Q: How can a binder grip a surface where exposed strands and small hydrophobic patches lie among many charged side chains, most of them positive? That is the problem at this site on the SPOC domain of spenito, an RNA-binding protein from Drosophila melanogaster.

The target sequence is: VPDVARKCSTVWTGALILKSSLFPAKFHLTDGDTDIVESLMRDEEGKHNLRITQRLRLDPPKLDDVQKRIASSSSHAIFMGLAGSTNDTNCDDASVQTRPLRNLVSYLKQKEAAGVISLLNKETEATGVLYAFPPCDFSTELLKRTCHSLTEEGLKEDHLVIVVVRGG

The starting minibinder, 74 residues long, is: DALVDELLERLERYLEEFPDDEDIARFLRRQLRVVRRRRRRIRRGGDNEEDYRFVRFLFRYLNQVEFDPDFFDD

This is the structural model for those sequences.
């Protein structure tokens, strides 16, 4: 079990979805607070199924923009995303097939891209952006800055770095 | 107001570009509904700071990201 799972509370359990693949995941908070989780990290049915529909190339100008959004946002949160259990997911779509999180991690590493999700709370109109980064220099630095107990061995486990920035 | 019209045109053009990708289309249709509602509020006047912040937020988002229907297939 990665060091972050022992030191940081699981605050979101659900699935990331890309095309017809569903990836069970658990998000462990390393920075920020849980208000973003309750207000933004749900689909239109209120379920923890978050669908990736865009990508962000891991180019320095793009990464600088993300850092600026974190710095200027009214609130943000950073999580370490680890594999979850299929038993903890709630998805009614028979067209998706469950796959282990490591497949998504490998794909994003090979494409040198983060998955991106536009978030909207229909009741409050609150907005945000969720970035699902693969391990890379930018995302590793975010984790090291926010989770001091994380070891080099913990960083070798398949993981995503989840960054949520509130819009507005 | 010209910014909002430009945003709507861009979203409609994306929808035409990706007619067969249901995930992208669903996202775009949702954004069109939200932008049209905020446009109406802006045109009524008053204190619309939040609506303008949303419009600028969405423009920045669209400039930052890429729509890729072959995301997993590449």
């Amino acid at each position: 079990v990665p060091d972050v799972a022992r030191k940081c509370s699981t605050v979101w359990t659900g699935a990331l979805i890309l095309k017809s693949s569903l990836f069970p995941a658990k998000f462990h908070l390393t920075d920020g607070d849980t208000d973003i989780v309750e207000s933004l990290m749900r689909d239109e049915e209120g379920k923890h199924n978050l669908r990736i529909t865009q990508r962000l190339r891991l180019d320095p100008p793009k990464l600088d923009d993300v850092q600026k959004r974190i710095a200027s946002s009214s609130s943000h949160a950073i999580f370490m995303g680890l594999a979850g259990s299929t038993n903890d997911t709630n998805c009614d779509d028979a067209s998706v097939q469950t796959r282990p999180l490591r497949n998504l991690v490998s794909y994003l590493k090979q494409k040198e891209a983060a998955g991106v999700i536009s978030l909207l709370n229909k009741e409050t109109e609150a907005t945000g952006v969720l970035y699902a980064f693969p391990p890379c220099d930018f995302s590793t630095e975010l984790l090291k800055r926010t989770c001091h107990s994380l070891t080099e061995e913990g960083l070798k486990e398949d993981h995503l770095v989840i960054v949520v920035v509130r819009g507005g | 107001d010209a910014l909002v019209d430009e945003l709507l045109e861009r979203l409609e053009r994306y929808l035409e570009e990706f007619p067969d990708d249901e995930d992208i289309a669903r996202f775009l249709r949702r954004q069109l509904r939200v932008v049209r509602r905020r446009r109406r509020r802006i045109r009524r006047g008053g204190d619309n700071e939040e609506d303008y912040r949303f419009v600028r937020f969405l423009f920045r988002y669209l400039n930052q990201v890429e729509f890729d229907p072959d995301f997993f297939d590449d």

A: Everything said here about structures and binding comes from computational prediction, not measurement. The binder meets the site mainly through its second and third helices and its C-terminal loop. Each mutant is compared with the parent sequence, meaning the best design so far.

Q: Binder loop residue E66 pairs its backbone with target R55 and forms salt bridges with R55 and R57. What does E66Y do?

A: It brings a large predicted loss. The mutant has no reliable placement on the target, so the cause is uncertain, but a bulky ring may disturb the backbone pairing.

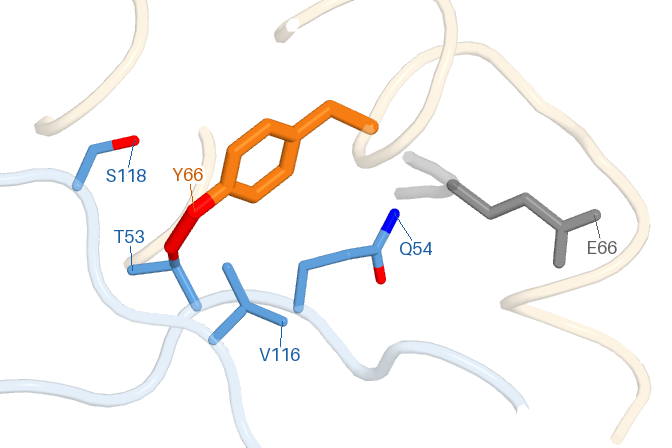
E66Y is shown with the old binder overlaid on the new pose, the old side chain gray, the new one orange, and target T53, Q54, V116 and S118 blue. Each close-up shows one of several predicted models, with close polar atoms joined by dashes; a bond that most other predictions lack is treated as absent in the text.

Q: In binder helix 3, R60 lies against target R69. What about R60W?

A: Predicted binding is greatly improved, and this becomes the parent sequence. W60 still rests on R69, so the likely benefit is relief from repulsion between two positive charges.

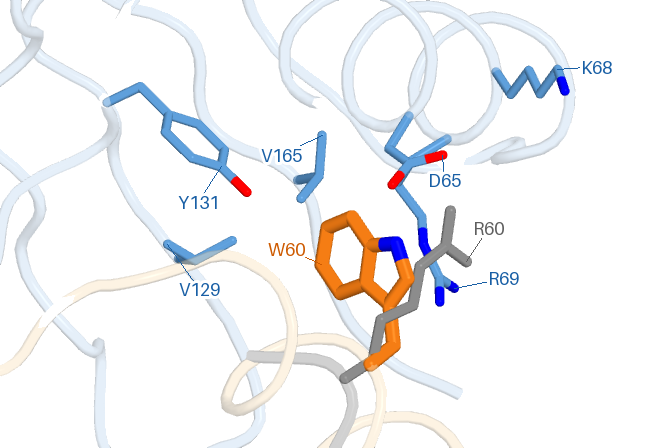
R60W is shown near target D65, R69 and Y131.

Q: Binder F54 touches target E125, A126 and T127, while binder F71 meets target R55 and Y107. What if F54Y, W60E and F71W come together?

A: The modelled interaction gets weaker. In a shifted pose, Y54 keeps target T127, E60 forms a salt bridge with R69, and W71 spreads across L18, K19, R55, Y107 and L108. These plausible contacts do not explain the loss, and no single substitution can be blamed.

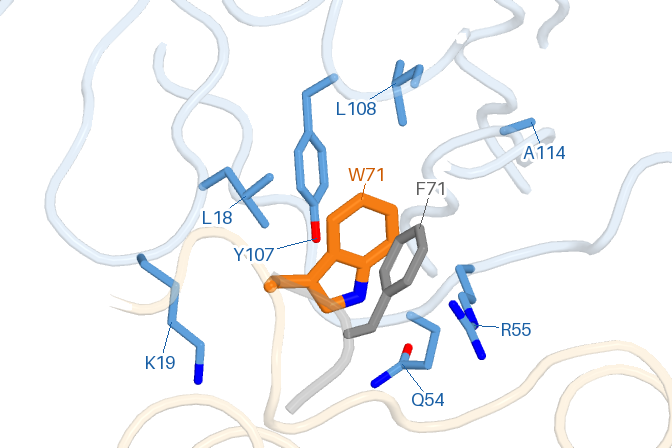
F71W is shown among target L18, K19, R55, Y107 and L108.

Q: Binder F57 lies on target R69, T127, G128 and G167, and binder F72 on L18 and Y107. How do F57Q, F71D and F72V fare together?

A: They give a predicted gain, and all three are carried forward. The pose shifts: Q57 touches target G167, D71 meets K19 and hydrogen-bonds to S20, and V72 settles against F23, N103 and Y107. The loop may now match its polar and hydrophobic surroundings better, though this mutant cannot separate the effects.

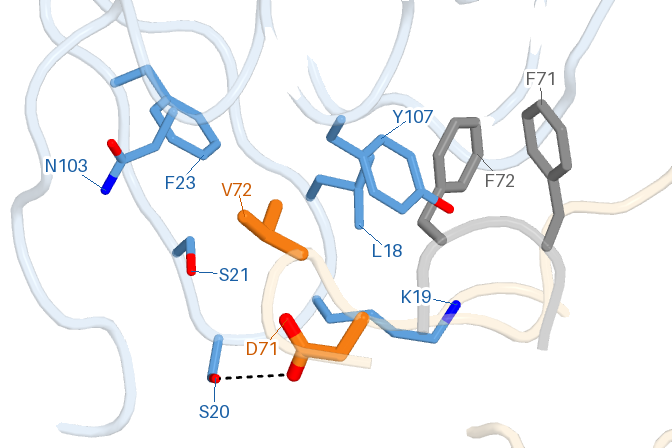
F71D and F72V are shown near target K19, S20, F23 and Y107, with the old binder overlaid on the new pose.

Q: At the end of binder helix 3, Q64 hydrogen-bonds through its backbone to target K62. What happens with Q64S?

A: Predicted binding is sharply reduced, and no dependable pose emerges. Serine could make the same backbone bond, so the side chain probably matters through its fit or its support of the helix.

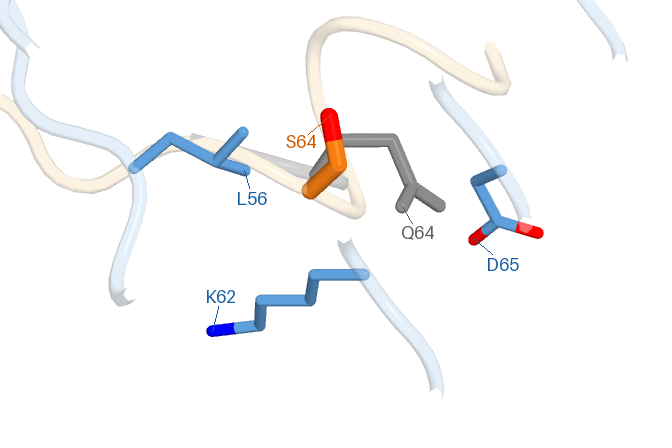
Q64S is shown beside target L56, K62 and D65.

Q: And Q64W, at that same contact with target K62?

A: It is predicted to destabilize the complex severely, again leaving the placement uncertain. With both a small and a bulky replacement disfavored, glutamine's slender, polar shape may be what fits.

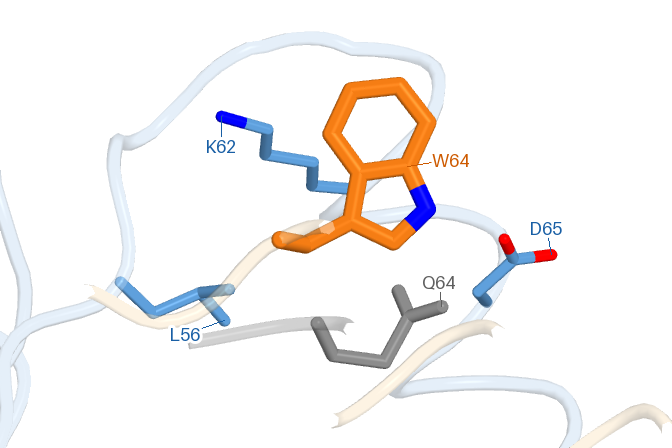
Q64W is shown beside target L56, K62 and D65.

Q: E17 in binder helix 1 has no lasting target contact, F54 touches target T127, and D71 meets K19 and S20. What do E17R, F54L and D71M do together?

A: The predicted loss is large. Without a trustworthy pose there are no new contacts to interpret, and the three effects remain entangled.

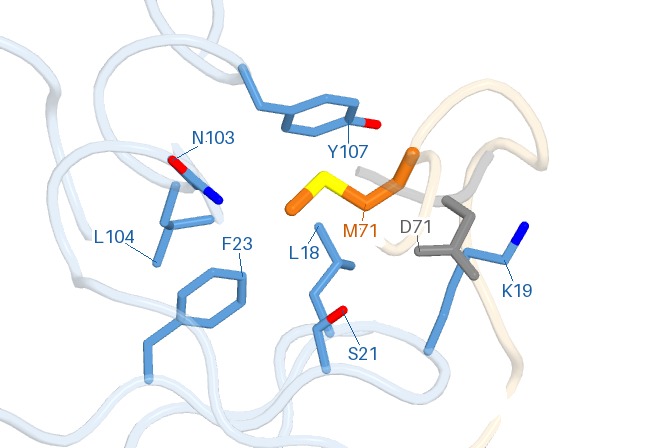
D71M is shown near target K19, S21, F23 and Y107.

Q: Binder Y61 hydrogen-bonds to target Q54 and covers V116, S118 and V129. Binder Q64 meets K62, and V65 touches Q54 and V116. What about Y61T, Q64H and V65H?

A: The modelled interaction gets much weaker. H64 and H65 gain hydrogen bonds to target D65 and Y131 respectively, but T61 only grazes the strand surface. Losing the tyrosine's cover may outweigh the new bonds, although the histidines could also be responsible.

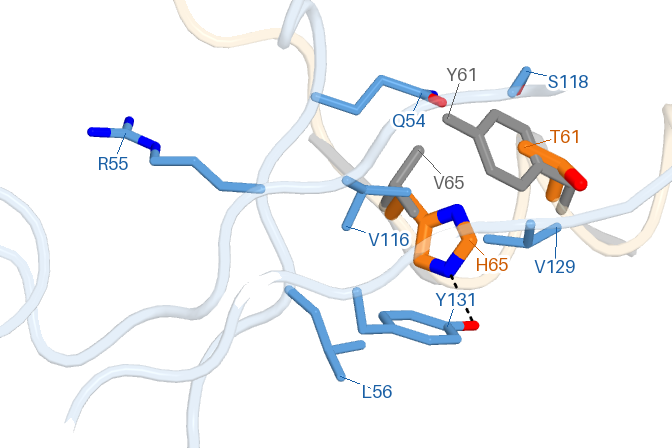
V65H and Y61T are shown against target Q54, V116, S118, V129 and Y131.

Q: Binder loop residue P69 only brushes target K19 and R55. How does P69S compare?

A: There is a slight predicted gain, so S69 joins the parent sequence. It makes only glancing contact with K19, and the contacts offer no clear explanation.

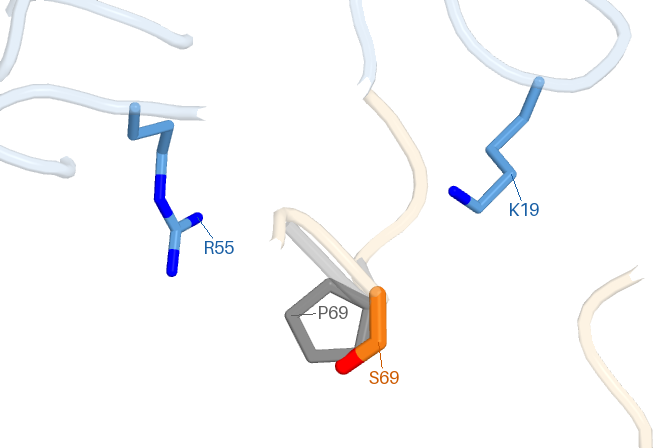
P69S is shown near target K19 and R55.

Q: Binder W60 rests on target R69. What does W60D do?

A: Predicted binding is essentially unchanged, and W60 stays. D60 hardly reaches R69, which suggests that avoiding a positive charge here matters more than having a large ring.

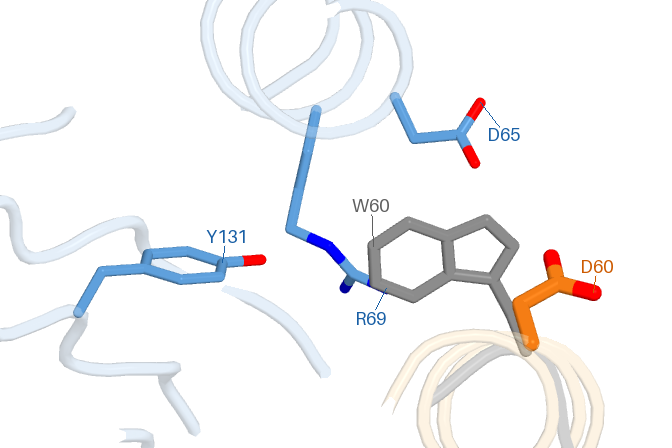
W60D is shown near target D65, R69 and Y131.

Q: Binder D71 now lies against target K19. What about D71M alone?

A: It is predicted to destabilize the complex greatly. M71 only skims target K19 and Y107. Aspartate probably suits the neighboring lysine better than a hydrophobic chain that finds little to bury itself against.

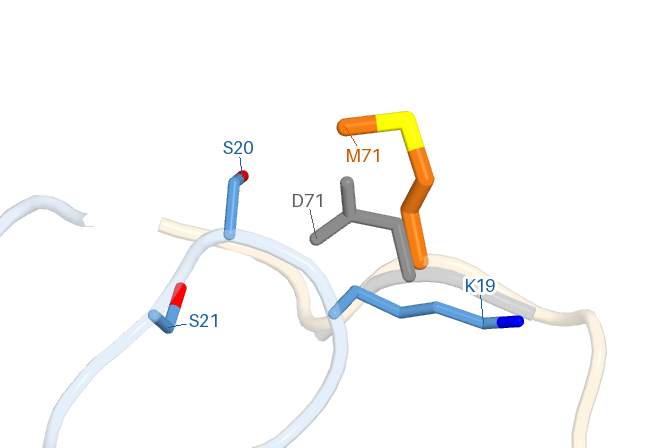
D71M is shown beside target K19, S20 and S21.

Q: In binder helix 2, R38 forms a salt bridge with target E125. What follows from R38H?

A: Predicted binding is reduced. H38 keeps no persistent contact, probably because histidine is shorter and mostly uncharged.

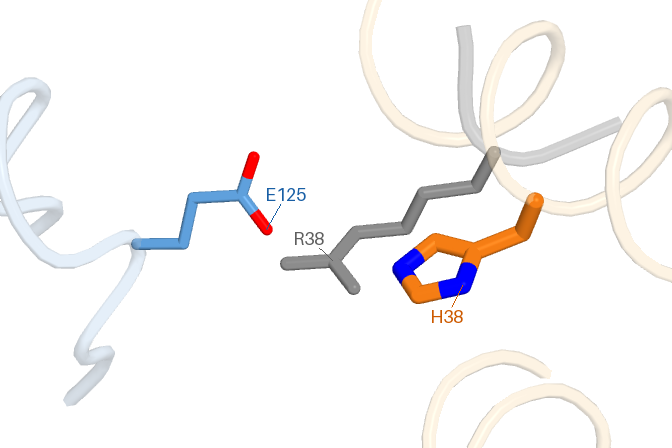
R38H is shown with target E125.

Q: Earlier in that helix, D23 packs against target R51 and pairs with its charge. What about D23Q?

A: The modelled interaction gets slightly weaker. Q23 hydrogen-bonds to R51 and also touches target K19, which may make up for much of the lost salt bridge.

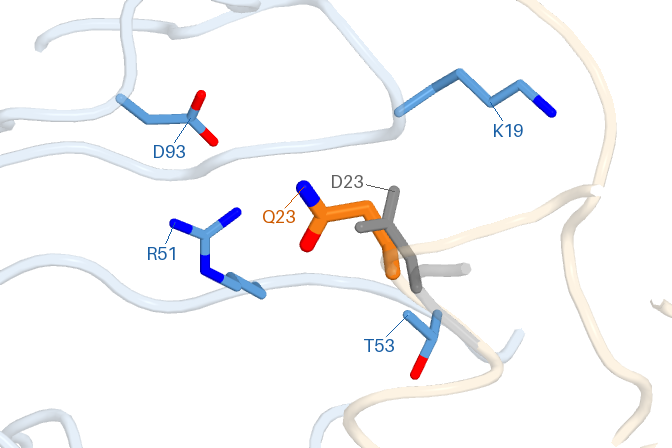
D23Q is shown near target K19, R51 and T53.

Q: Binder E66 now holds target R55 through backbone pairing, packing and a salt bridge. What does E66D do?

A: Predicted binding stays about level, and E66 is retained. D66 keeps only the backbone hydrogen bond, suggesting that the salt bridge is dispensable.

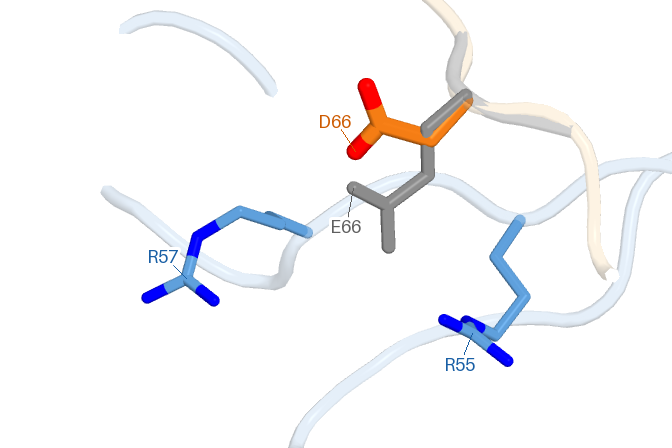
E66D is shown with target R55 and R57.

Q: Returning to binder R38 and its salt bridge with target E125, how does R38Y fare?

A: A large predicted loss follows. Y38 finds no stable partner, and binder R37 and R41 also lose their bridges to E125. As with histidine, a ring seems unable to replace a long, positive side chain.

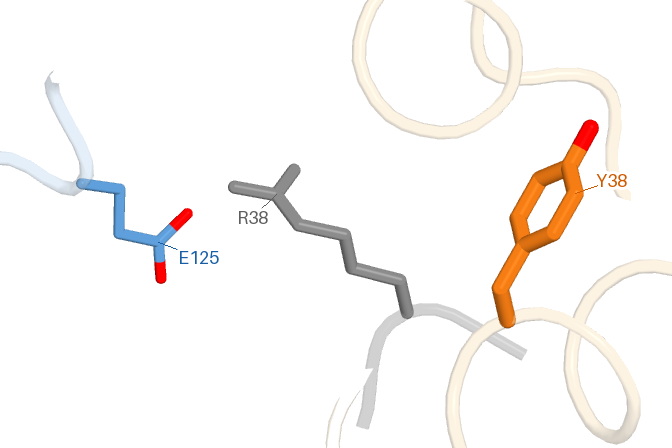
R38Y is shown with target E125.

Q: In binder helix 3, F54 leans on target T127. What about F54L alone?

A: It is predicted to destabilize the complex. L54 has no consistent contact, and binder R38 and R41 lose their bridges to target E125. Leucine is also hydrophobic but may lack the ring's reach.

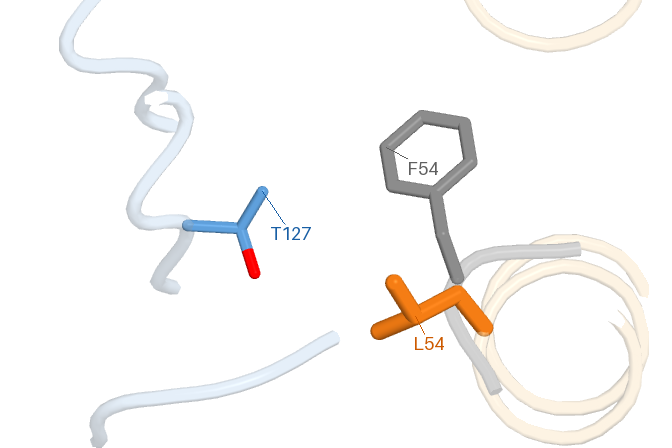
F54L is shown with target T127.

Q: What does E66Q do, where the binder's glutamate pairs with target R55?

A: Predicted binding is about the same, so the parent sequence stands. Q66 preserves the backbone bond and lies against target R57. This position apparently accepts a modest polar side chain, charged or not.

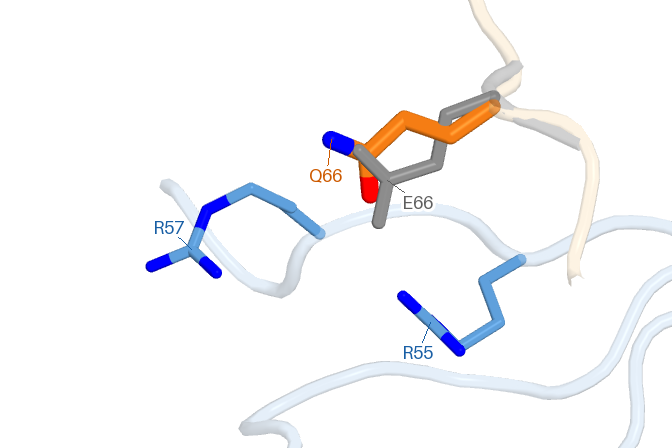
E66Q is shown with target R55 and R57.

Q: Q57 in binder helix 3 touches target G167. What happens when Q57F restores the starting residue?

A: The modelled interaction gets weaker. Yet F57 touches more of the target, spanning R69, T127, G128, V129 and G167. Binder F27 meanwhile loses target Q54, so fitting the ring may cost packing elsewhere.

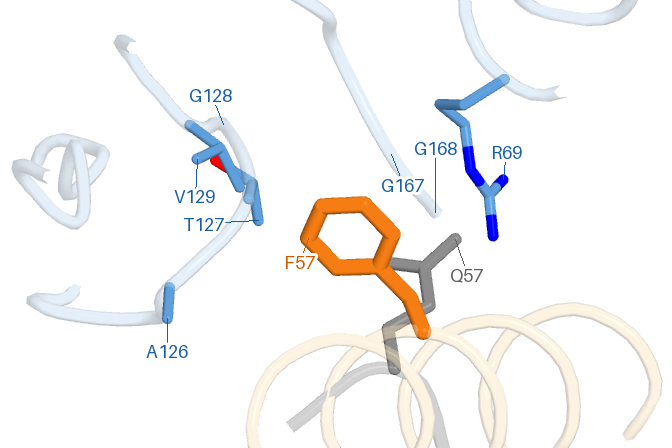
Q57F is shown among target R69, T127, G128, V129 and G167.

Q: In binder helix 2, F27 covers target Q54 and S118. What about F27Q?

A: Predicted binding is greatly reduced. Q27 still touches S118 and hydrogen-bonds to target T53 and Q54, but binder R30 and R38 lose their salt bridges. A broad ring probably seats this helix better than the new hydrogen bonds do.

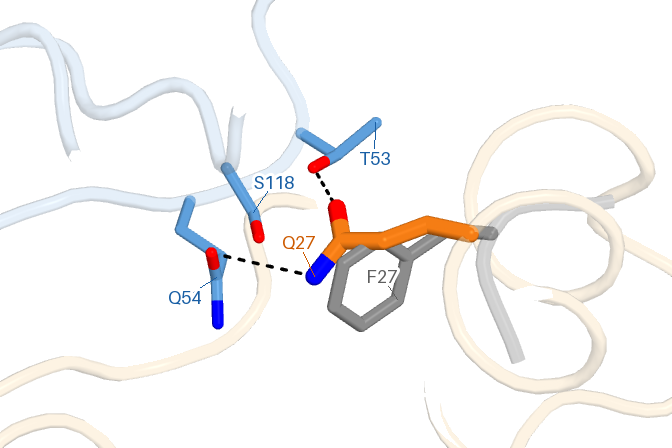
F27Q is shown near target T53, Q54 and S118.

Q: Which design comes out best overall?

A: The one carrying R60W, F57Q, F71D, F72V and P69S, which shows a large predicted gain over the start and a confidently modelled interface.

Its sequence is: DALVDELLERLERYLEEFPDDEDIARFLRRQLRVVRRRRRRIRRGGDNEEDYRFVRQLFWYLNQVEFDSDDVDD

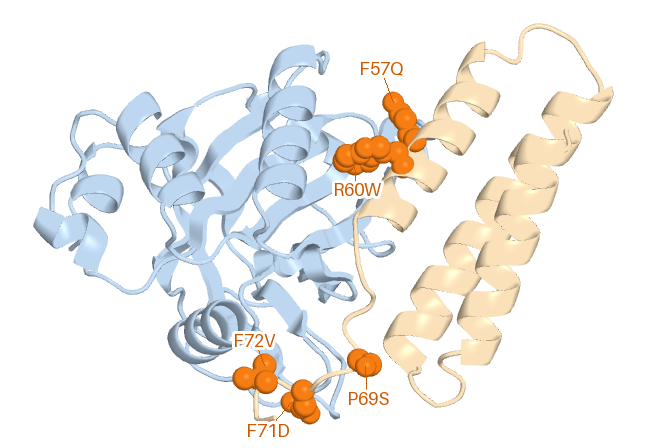
The final complex is shown with the target pale blue, the binder pale orange and the side chains that differ from the start as orange spheres.

Q: What does this target want from a binder?

A: The predictions favor aromatic side chains at selected places on the strands: binder F27 over target Q54 and S118, and F54 on T127. Binder Y61, over Q54, V116, S118 and V129, probably belongs with them, though it is never changed alone. At binder position 57, glutamine is favored over phenylalanine despite touching less.

Around this center, they favor complementary charge: binder R38 for target E125, D71 beside K19 and, more mildly, D23 for R51. Binder position 60 accepts tryptophan or aspartate, and 64 does best as glutamine. In the binder's loop, glutamate, aspartate or glutamine at 66 preserves backbone pairing with target R55, while V72 covers the patch at target F23 and Y107, though its own contribution is not isolated.

In the binder, the predictions argue against arginine at 60, serine or tryptophan at 64, tyrosine at 66, methionine at 71 and rings at 38, and against giving up the rings at 27 and 54.